Mutating a nanobody against a TusA family sulfurtransferase

The starting design is a nanobody modelled against a TusA family sulfurtransferase from the Vibrio harveyi group. Its CDR3 loop runs along a target strand, pairing backbone to backbone, while CDR2 rests between that strand and a helix. All structures here are computed, and calculation rather than measurement decides whether a mutation helps, hurts or leaves binding alone.

Target: MGAWMELDTRGYPCPEPVAMTKVKLRHMNYGDSIVVINDTPSCIRDLQRLCTFLDHTLIAVEYNGPIARVTIRKGLEGEDY

Starting nanobody: QVQLVESGGGSVQAGGSLRLSCAASGSTLSDYNNAWFRQAPGKGREGVAVIAGTTHYADAVKGRFTISQDNAKNTLYLQMNSLKPEDTAMYYCAAARKVVIIDGTLVSGNIDYWGQGTQVTVSS

Backbone model:
Amino acid sequence: MGAWMELDTRGYPCPEPVAMTKVKLRHMNYGDSIVVINDTPSCIRDLQRLCTFLDHTLIAVEYNGPIARVTIRKGLEGEDY
Amino acid sequence: QVQLVESGGGSVQAGGSLRLSCAASGSTLSDYNNAWFRQAPGKGREGVAVIAGTTHYADAVKGRFTISQDNAKNTLYLQMNSLKPEDTAMYYCAAARKVVIIDGTLVSGNIDYWGQGTQVTVSS
Repeated sequence: MGAWMELDTRGYPCPEPVAMTKVKLRHMNYGDSIVVINDTPSCIRDLQRLCTFLDHTLIAVEYNGPIARVTIRKGLEGEDY
Repeated sequence: QVQLVESGGGSVQAGGSLRLSCAASGSTLSDYNNAWFRQAPGKGREGVAVIAGTTHYADAVKGRFTISQDNAKNTLYLQMNSLKPEDTAMYYCAAARKVVIIDGTLVSGNIDYWGQGTQVTVSS
């Protein structure tokens, strides 16, 4: 089981939360997880596409009121290649 | 207390369309994350669509079903097109402050309120 971290992106408009997430993923080990906290609905779809394109695993999306927590596990072939 | 009342179910031939409605009372749907679930005979209740920060759909219904919400009417909708016999099920409206999607699957364990359901039957 990899390490866990959180990244708070609340208050940022798209696409900034996606860019912030990419930077964090670049510096993570494979198998590590990040929880991206977001309150801008349009960014959630972009985070899903990020995971697809960079071969990371979208483990979960949790909505609690206006706040989303998106859990992503870093894959073997991230964007850093 | 929050009450959810579904309508619009019925029998339809394969390829047909139905529009389900879920009228809410006792609360404002815009304060919740809202969803449709379905349950076929002998199977568990499965998530169909959710409207939250964005919309999410089960793979089996993508491109055919559309979830929407009219906040002025406090009503949740499910537009069901290109219906298949496999879509036959009891359809439930659901509302929750917290919804969880794990590996693309909407989890039912966190739902705060359920409707009583409306039957959809799709014949060949």

Residues are numbered sequentially along each chain, not by an antibody scheme. In CDR3, Arg97, Val99, Ile101 and Asp103 make backbone hydrogen bonds to the target's Gly65, Tyr63, Val61 and Ile59, respectively, and Lys98 forms a salt bridge with target Glu62. In CDR2, Ala52 and His56 lie against target Tyr63, and Thr54 against the helix at target Ile44. Every mutation is made in the nanobody and compared with the baseline, the best design so far.

Round 1 tests p.Val99Pro. Val99 packs against target Tyr63 and pairs with its backbone. The mutation is predicted to be very damaging, and no reliable complex emerges. Proline lacks an amide hydrogen and restricts the backbone, so it probably breaks the strand pairing.

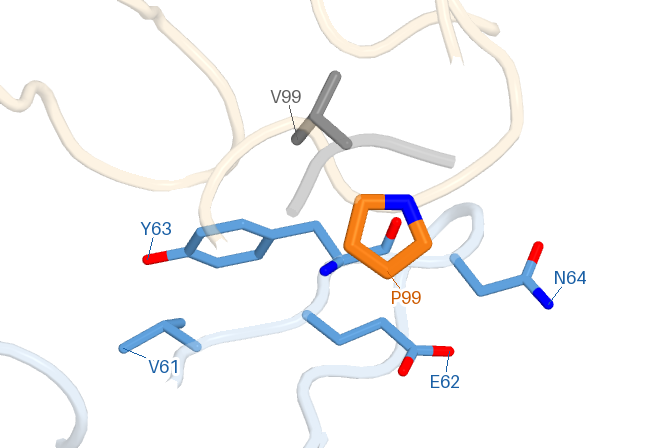
The p.Val99Pro variant is laid onto the earlier pose near target Glu62 and Tyr63, with the old side chain gray, the new one orange and target residues blue. Each close-up shows one of several predicted models, with close polar atoms joined by dashes; the text follows the consensus of the predictions, so the two can differ.

Round 2 tests p.Asp103Tyr, at a residue whose contact is a backbone bond to target Ile59. Predicted affinity rises sharply, and this variant becomes the baseline. Tyr103 keeps that bond, packs against target Thr57, Ile59 and Glu77, and hydrogen bonds to Glu77; the nanobody's His56 also reaches target Val61. The ring probably helps by covering nonpolar surface while removing a negative charge from beside a glutamate.

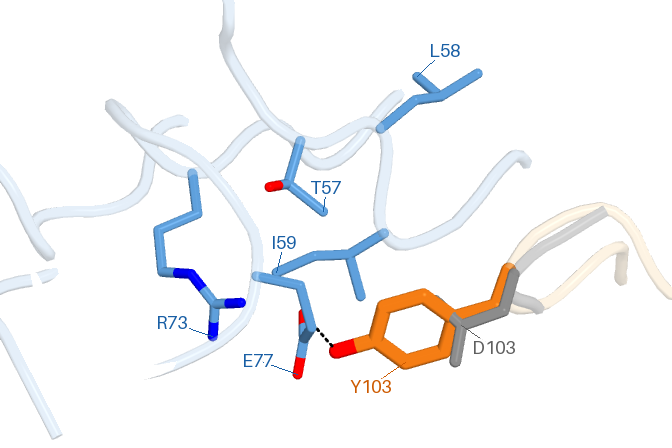
The p.Asp103Tyr mutation is shown with target Thr57, Ile59 and Glu77.

Round 3 combines p.Ala52Ser, p.Gly53Asn and p.Tyr103Asn. Ala52 touches target Tyr63, Gly53 grazes target Pro41 and Tyr63, and Tyr103 makes the contacts just described. The calculation strongly disfavors the set, and the baseline stands. Ser52 still meets target Tyr63, and Asn53 packs on target Pro41 and Tyr63, but Asn103 retains only the backbone bond, and Arg97 loses its bond to target Gly65. Losing the ring is a plausible cause, though it is not tested alone.

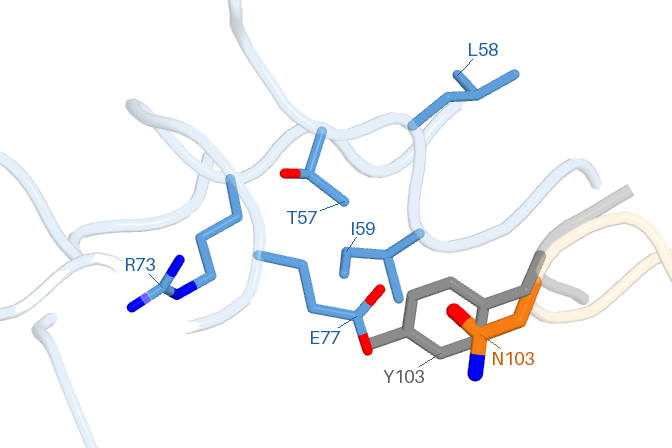
The p.Tyr103Asn mutation is shown with target Thr57, Ile59 and Glu77.

Round 4 brings together p.Ala52Ile, p.Ile101Trp and p.Ile102Phe. Ala52 lies against target Tyr63, Ile101 pairs with target Val61, and Ile102 brushes target Ile59 and Ala60. Binding is predicted to weaken greatly, and the variant is dropped. No dependable pose is found. All three side chains grow, so crowding is possible, but no single one can be blamed.

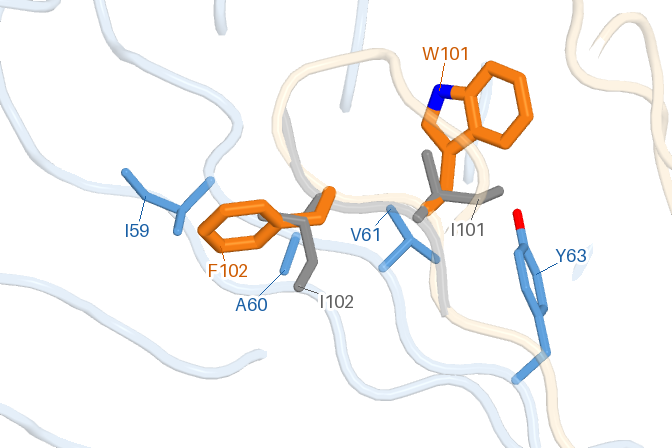
The p.Ile101Trp and p.Ile102Phe mutations are shown with target Ile59, Ala60, Val61 and Tyr63.

Round 5 tests p.His56Asn, p.Lys98Asn and p.Tyr103Met. His56 packs on target Val61 and Tyr63 and hydrogen bonds to the latter, Lys98 pairs with target Glu62, and Tyr103 covers the patch around target Ile59. The combination is predicted to be harmful and is not kept. Asn56 only skims target Gln48, Asn98 trades the salt bridge for hydrogen bonds, and Met103 preserves the packing without the hydrogen bond to target Glu77. Any of these losses could contribute.

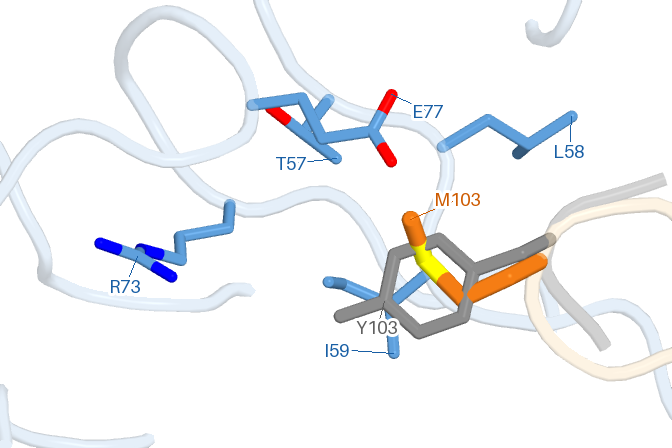
The p.Tyr103Met mutation is shown with target Thr57, Ile59 and Glu77.

Round 6 tests p.Gly53Ile, where glycine scarcely reaches target Pro41 and Tyr63. The calculation favors it, making it the new baseline. Ile53 packs against target Asp39, Pro41, Ile44 and Tyr63. Nearby, Thr54 gains contact with target Pro41 and moves its hydrogen bond from target Arg45 to Tyr63, while His56 loses some contacts. The side chain appears to fill a largely nonpolar space that glycine leaves empty.

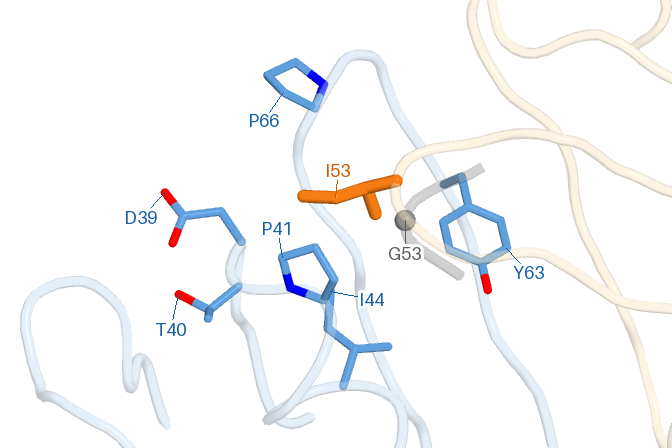
The p.Gly53Ile mutation is shown with target Asp39, Pro41, Ile44 and Tyr63.

Round 7 combines p.Lys98Gly, p.Ile101Tyr and p.Tyr103His. The old residues supply the salt bridge to target Glu62, the backbone bond to target Val61 and the packing around target Ile59. Predicted affinity falls steeply, so the baseline is unchanged. The variant has no trustworthy pose. A flexible glycine and altered side chains along one strand may unsettle the pairing, but their effects cannot be separated.

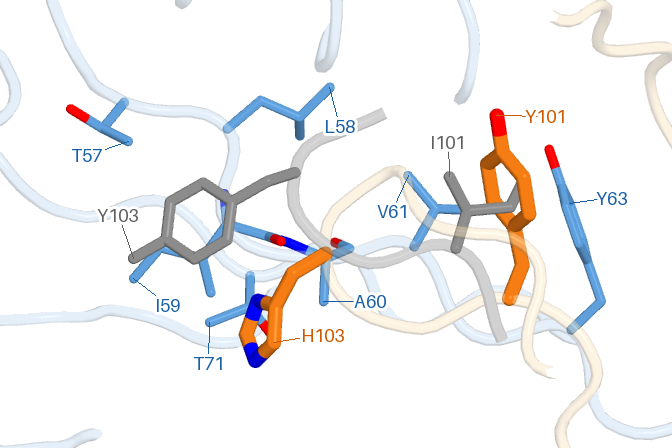
The variant carrying p.Tyr103His and p.Ile101Tyr is laid onto the earlier pose near target Thr57, Ile59, Val61 and Tyr63.

Round 8 tests p.Thr54Ser. Thr54 packs on target Pro41 and Ile44 and hydrogen bonds to target Tyr63. This mutation is predicted to weaken binding and is set aside. Ser54 touches target Ile44 and Tyr63 but loses Pro41 and the hydrogen bond. Removing the methyl group probably loosens the fit against the helix, with little in return.

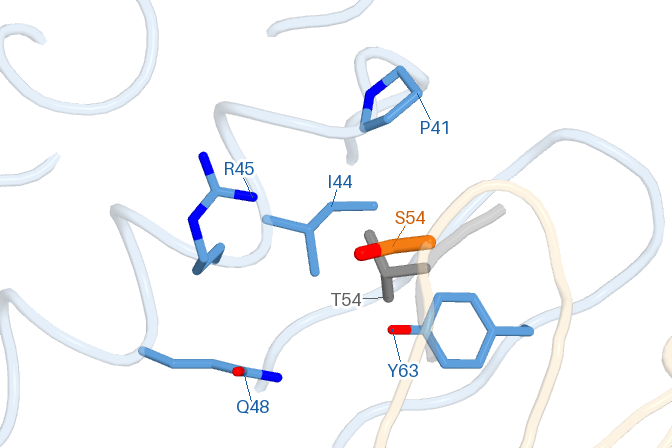
The p.Thr54Ser mutation is shown with target Pro41, Ile44 and Tyr63.

Round 9 replaces the same threonine, with the same contacts, through p.Thr54Asp. The change is predicted to be harmless but offers no clear gain, so Thr54 stays. Asp54 leaves target Pro41 and Ile44, packs on target Arg45 and Tyr63, and forms a salt bridge with Arg45. That charge pair may supply the compensation serine lacks.

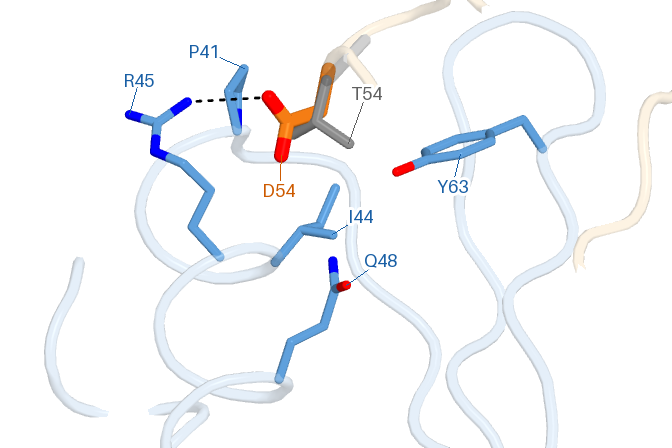
The p.Thr54Asp mutation is shown with target Ile44, Arg45 and Tyr63.

Round 10 tests p.Asn33Met, p.Ala52Arg and p.Ile102Tyr. Asn33, in CDR1, lightly touches target Tyr63, Asn64 and Gly65; Ala52 packs on target Tyr63; and Ile102 grazes target Ile59 and Ala60. The set is strongly disfavored by the calculation and discarded. Met33 packs on target Tyr63, Arg52 bonds to the backbone of target Gly65, and Tyr102 meets target Ile59. However, Ile53 loses target Asp39, Ile44 and Tyr63, suggesting that the added bulk displaces a more valuable contact.

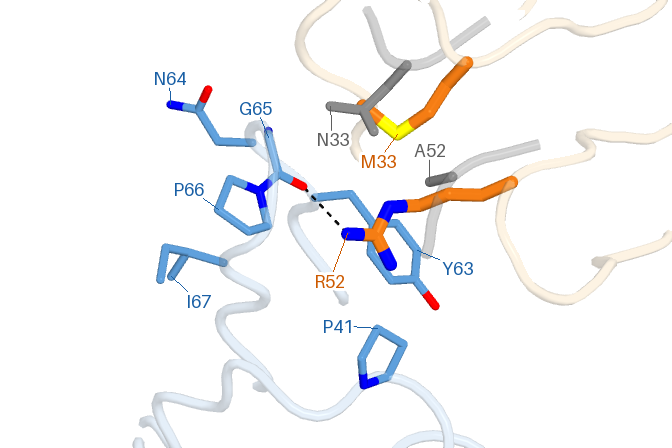
The p.Ala52Arg and p.Asn33Met mutations are shown with target Tyr63, Asn64 and Gly65.

Round 11 combines p.Thr54Val, p.Arg97Lys and p.Val100Thr. Thr54 contacts target Pro41, Ile44 and Tyr63, Arg97 makes a backbone bond to target Gly65, and Val100 packs on target Glu62. Together they are predicted to be advantageous, and all three enter the baseline. Val54 packs on target Pro41, Ile44 and Arg45, Lys97 keeps the backbone bond, and Thr100 makes only glancing contact. Ile53 trades target Asp39 for Pro66 and Ile67, and Lys98 gains target Asn64. Better nonpolar packing by CDR2 is a reasonable explanation, although no mutation is isolated.

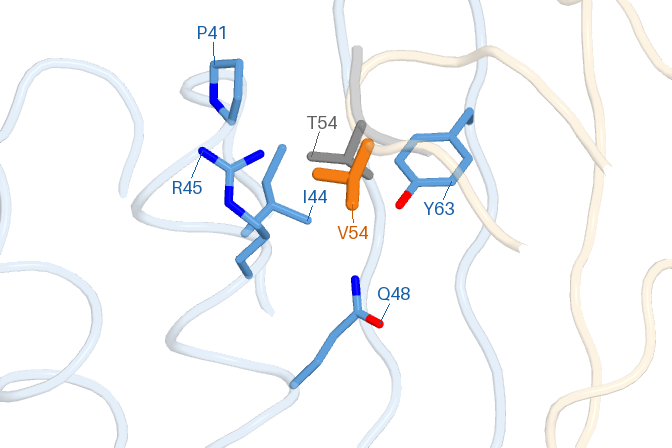
The p.Thr54Val mutation is shown with target Pro41, Ile44 and Arg45.

Round 12 tests p.Ile101Asn, at the residue paired with target Val61. It is predicted to be severely harmful, and Ile101 is retained. No credible pose results. Asparagine could make the same backbone bond, so that contact alone does not explain the outcome; isoleucine's branched, nonpolar shape may be what holds the strand in place.

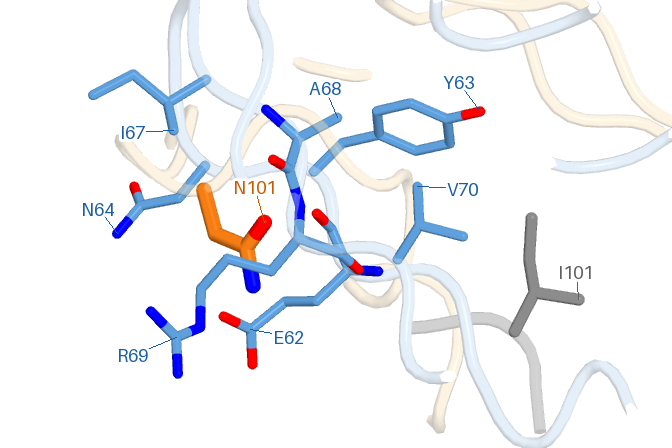
The p.Ile101Asn variant is laid onto the earlier pose near target Tyr63, Ile67 and Val70.

Round 13 tests p.Asn33Asp, where asparagine only brushes target Tyr63 and Gly65. Predicted affinity falls a long way, and the baseline holds. The complex cannot be modelled with confidence. Such light contacts do not account for this, though a charge may be costly in a sheltered spot, or Asn33 may support the nanobody's own loops.

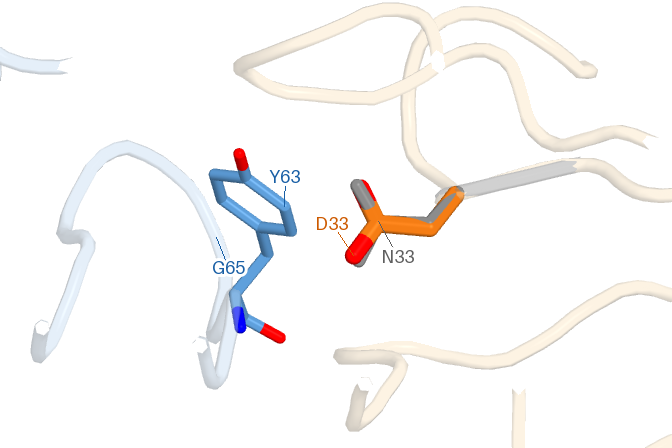
The p.Asn33Asp variant is laid onto the earlier pose near target Tyr63 and Gly65.

Round 14 tests p.Thr100Ile. Thr100 makes slight contact with target Val61 and Glu62. The mutation is predicted to be tolerated, without enough benefit to be adopted. Ile100 packs on target Glu62, but a nonpolar group probably gains little against that charged side chain.

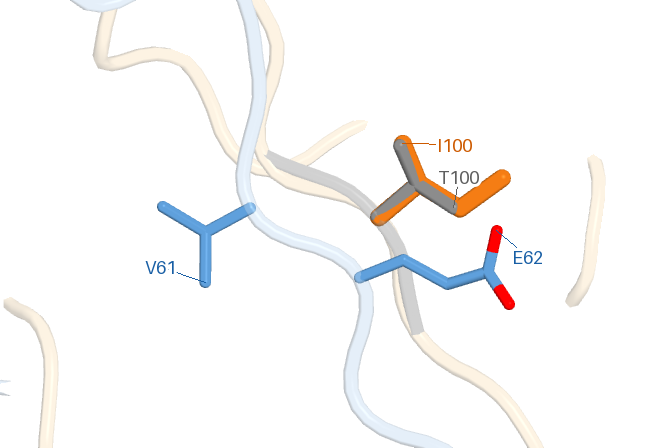
The p.Thr100Ile mutation is shown with target Val61 and Glu62.

Round 15 tests p.Ile53Val. Ile53 packs against target Pro41, Ile44, Tyr63, Pro66 and Ile67. Predicted affinity is essentially unchanged, and Ile53 remains. Val53 keeps all those partners except Ile67, suggesting that the smaller branched residue fills the part of the space that matters.

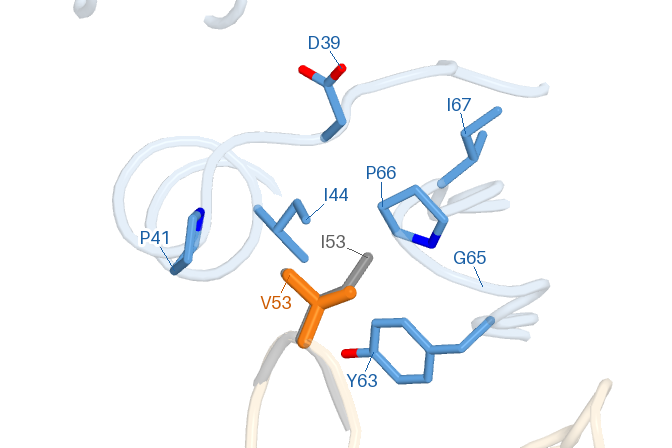
The p.Ile53Val mutation is shown with target Pro41, Ile44, Tyr63, Pro66 and Ile67.

Round 16 tests p.Thr100Met, again at the threonine that skims target Val61 and Glu62. The calculation is indifferent, so the baseline stays. Met100 packs on target Glu62, with small contact shifts elsewhere. As with isoleucine, extra contact here seems to count for little.

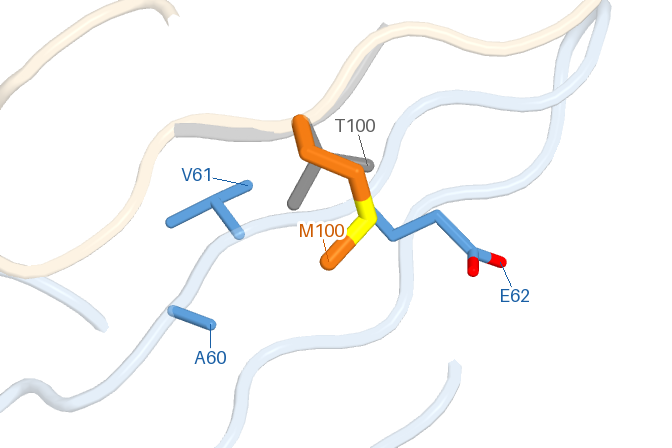
The p.Thr100Met mutation is shown with target Ala60, Val61 and Glu62.

Round 17 combines p.Ile53Leu, p.Val54Thr and p.Lys98Phe. Ile53 fills the space beside target Tyr63, Val54 rests on the target helix, and Lys98 packs on target Glu62 and Asn64. The set is predicted to weaken binding greatly and is rejected. Leu53 gains target Asp39 but loses Pro66 and Ile67, Thr54 regains its hydrogen bond to target Tyr63, and Val99 stops packing on that tyrosine. Phe98 keeps lysine's neighbors but offers no positive charge to target Glu62. Changed shape and lost charge may both matter.

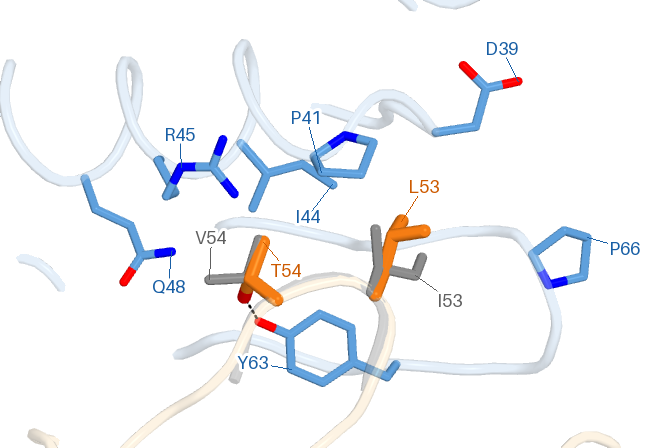
The p.Ile53Leu and p.Val54Thr mutations are shown with target Pro41, Ile44, Tyr63 and Pro66.

Round 18 tests p.Val54Thr, p.Lys97Arg and p.Tyr103Asp. Val54 packs on the target helix, Lys97 pairs with target Gly65, and Tyr103 packs around target Ile59 and bonds to target Glu77. These reversions are predicted to be highly damaging and are not kept. Thr54 and Arg97 resume their earlier contacts, and Ile53 loses target Pro66 and Ile67. Asp103 keeps the backbone bond but loses the packing and sits close to the like-charged target Glu77. Round 2 suggests that this accounts for much of the fall.

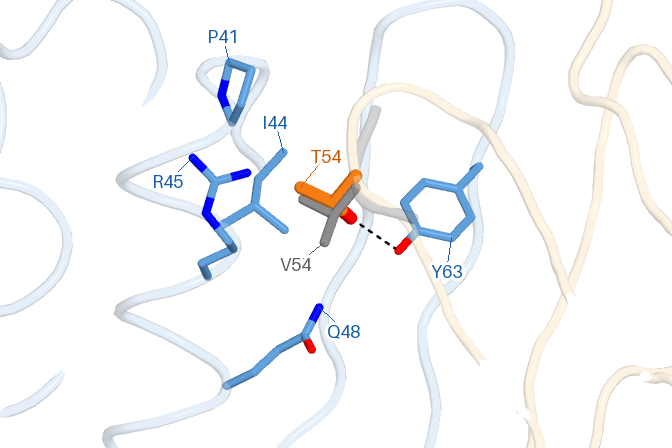
The p.Val54Thr mutation is shown with target Pro41, Ile44, Arg45 and Tyr63.

The best design is therefore the one from round 11, carrying p.Gly53Ile, p.Thr54Val, p.Arg97Lys, p.Val100Thr and p.Asp103Tyr. Its interface is modelled with confidence, and it is predicted to bind far more strongly than the starting design.

Final nanobody: QVQLVESGGGSVQAGGSLRLSCAASGSTLSDYNNAWFRQAPGKGREGVAVIAIVTHYADAVKGRFTISQDNAKNTLYLQMNSLKPEDTAMYYCAAAKKVTIIYGTLVSGNIDYWGQGTQVTVSS

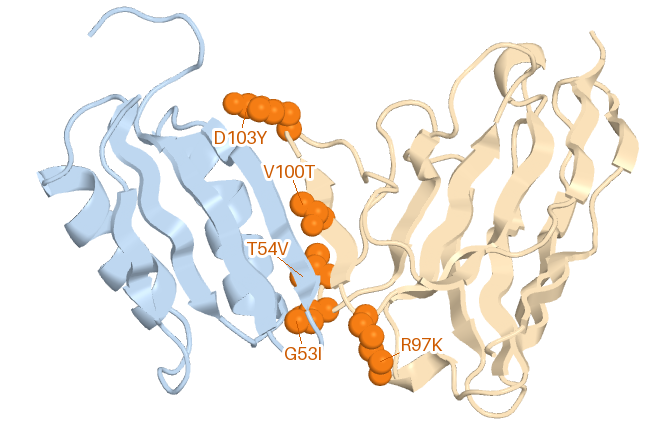
The whole final complex is shown with the target pale blue, the nanobody pale orange and the side chains that differ from the start as orange spheres.

For this target, the predictions favor a binder strand that pairs through positions 97, 99, 101 and 103 with target Gly65, Tyr63, Val61 and Ile59, keeping branched nonpolar residues at 99 and 101. They favor tyrosine at binder position 103, covering target Thr57 and Ile59 and bonding to Glu77, and isoleucine or valine at 53, among target Pro41, Ile44 and Tyr63. At 54 the best design has valine against the helix, while aspartate matches threonine, apparently by pairing with target Arg45. Position 100 accepts threonine, isoleucine or methionine. Small Ala52 and positive Lys98 are prudent to keep, though they are changed only in combinations. The predictions argue against proline at 99, asparagine at 101, aspartate at 33, serine at 54, a negative charge facing target Glu77, and adding several bulky side chains at once where the fit is already close.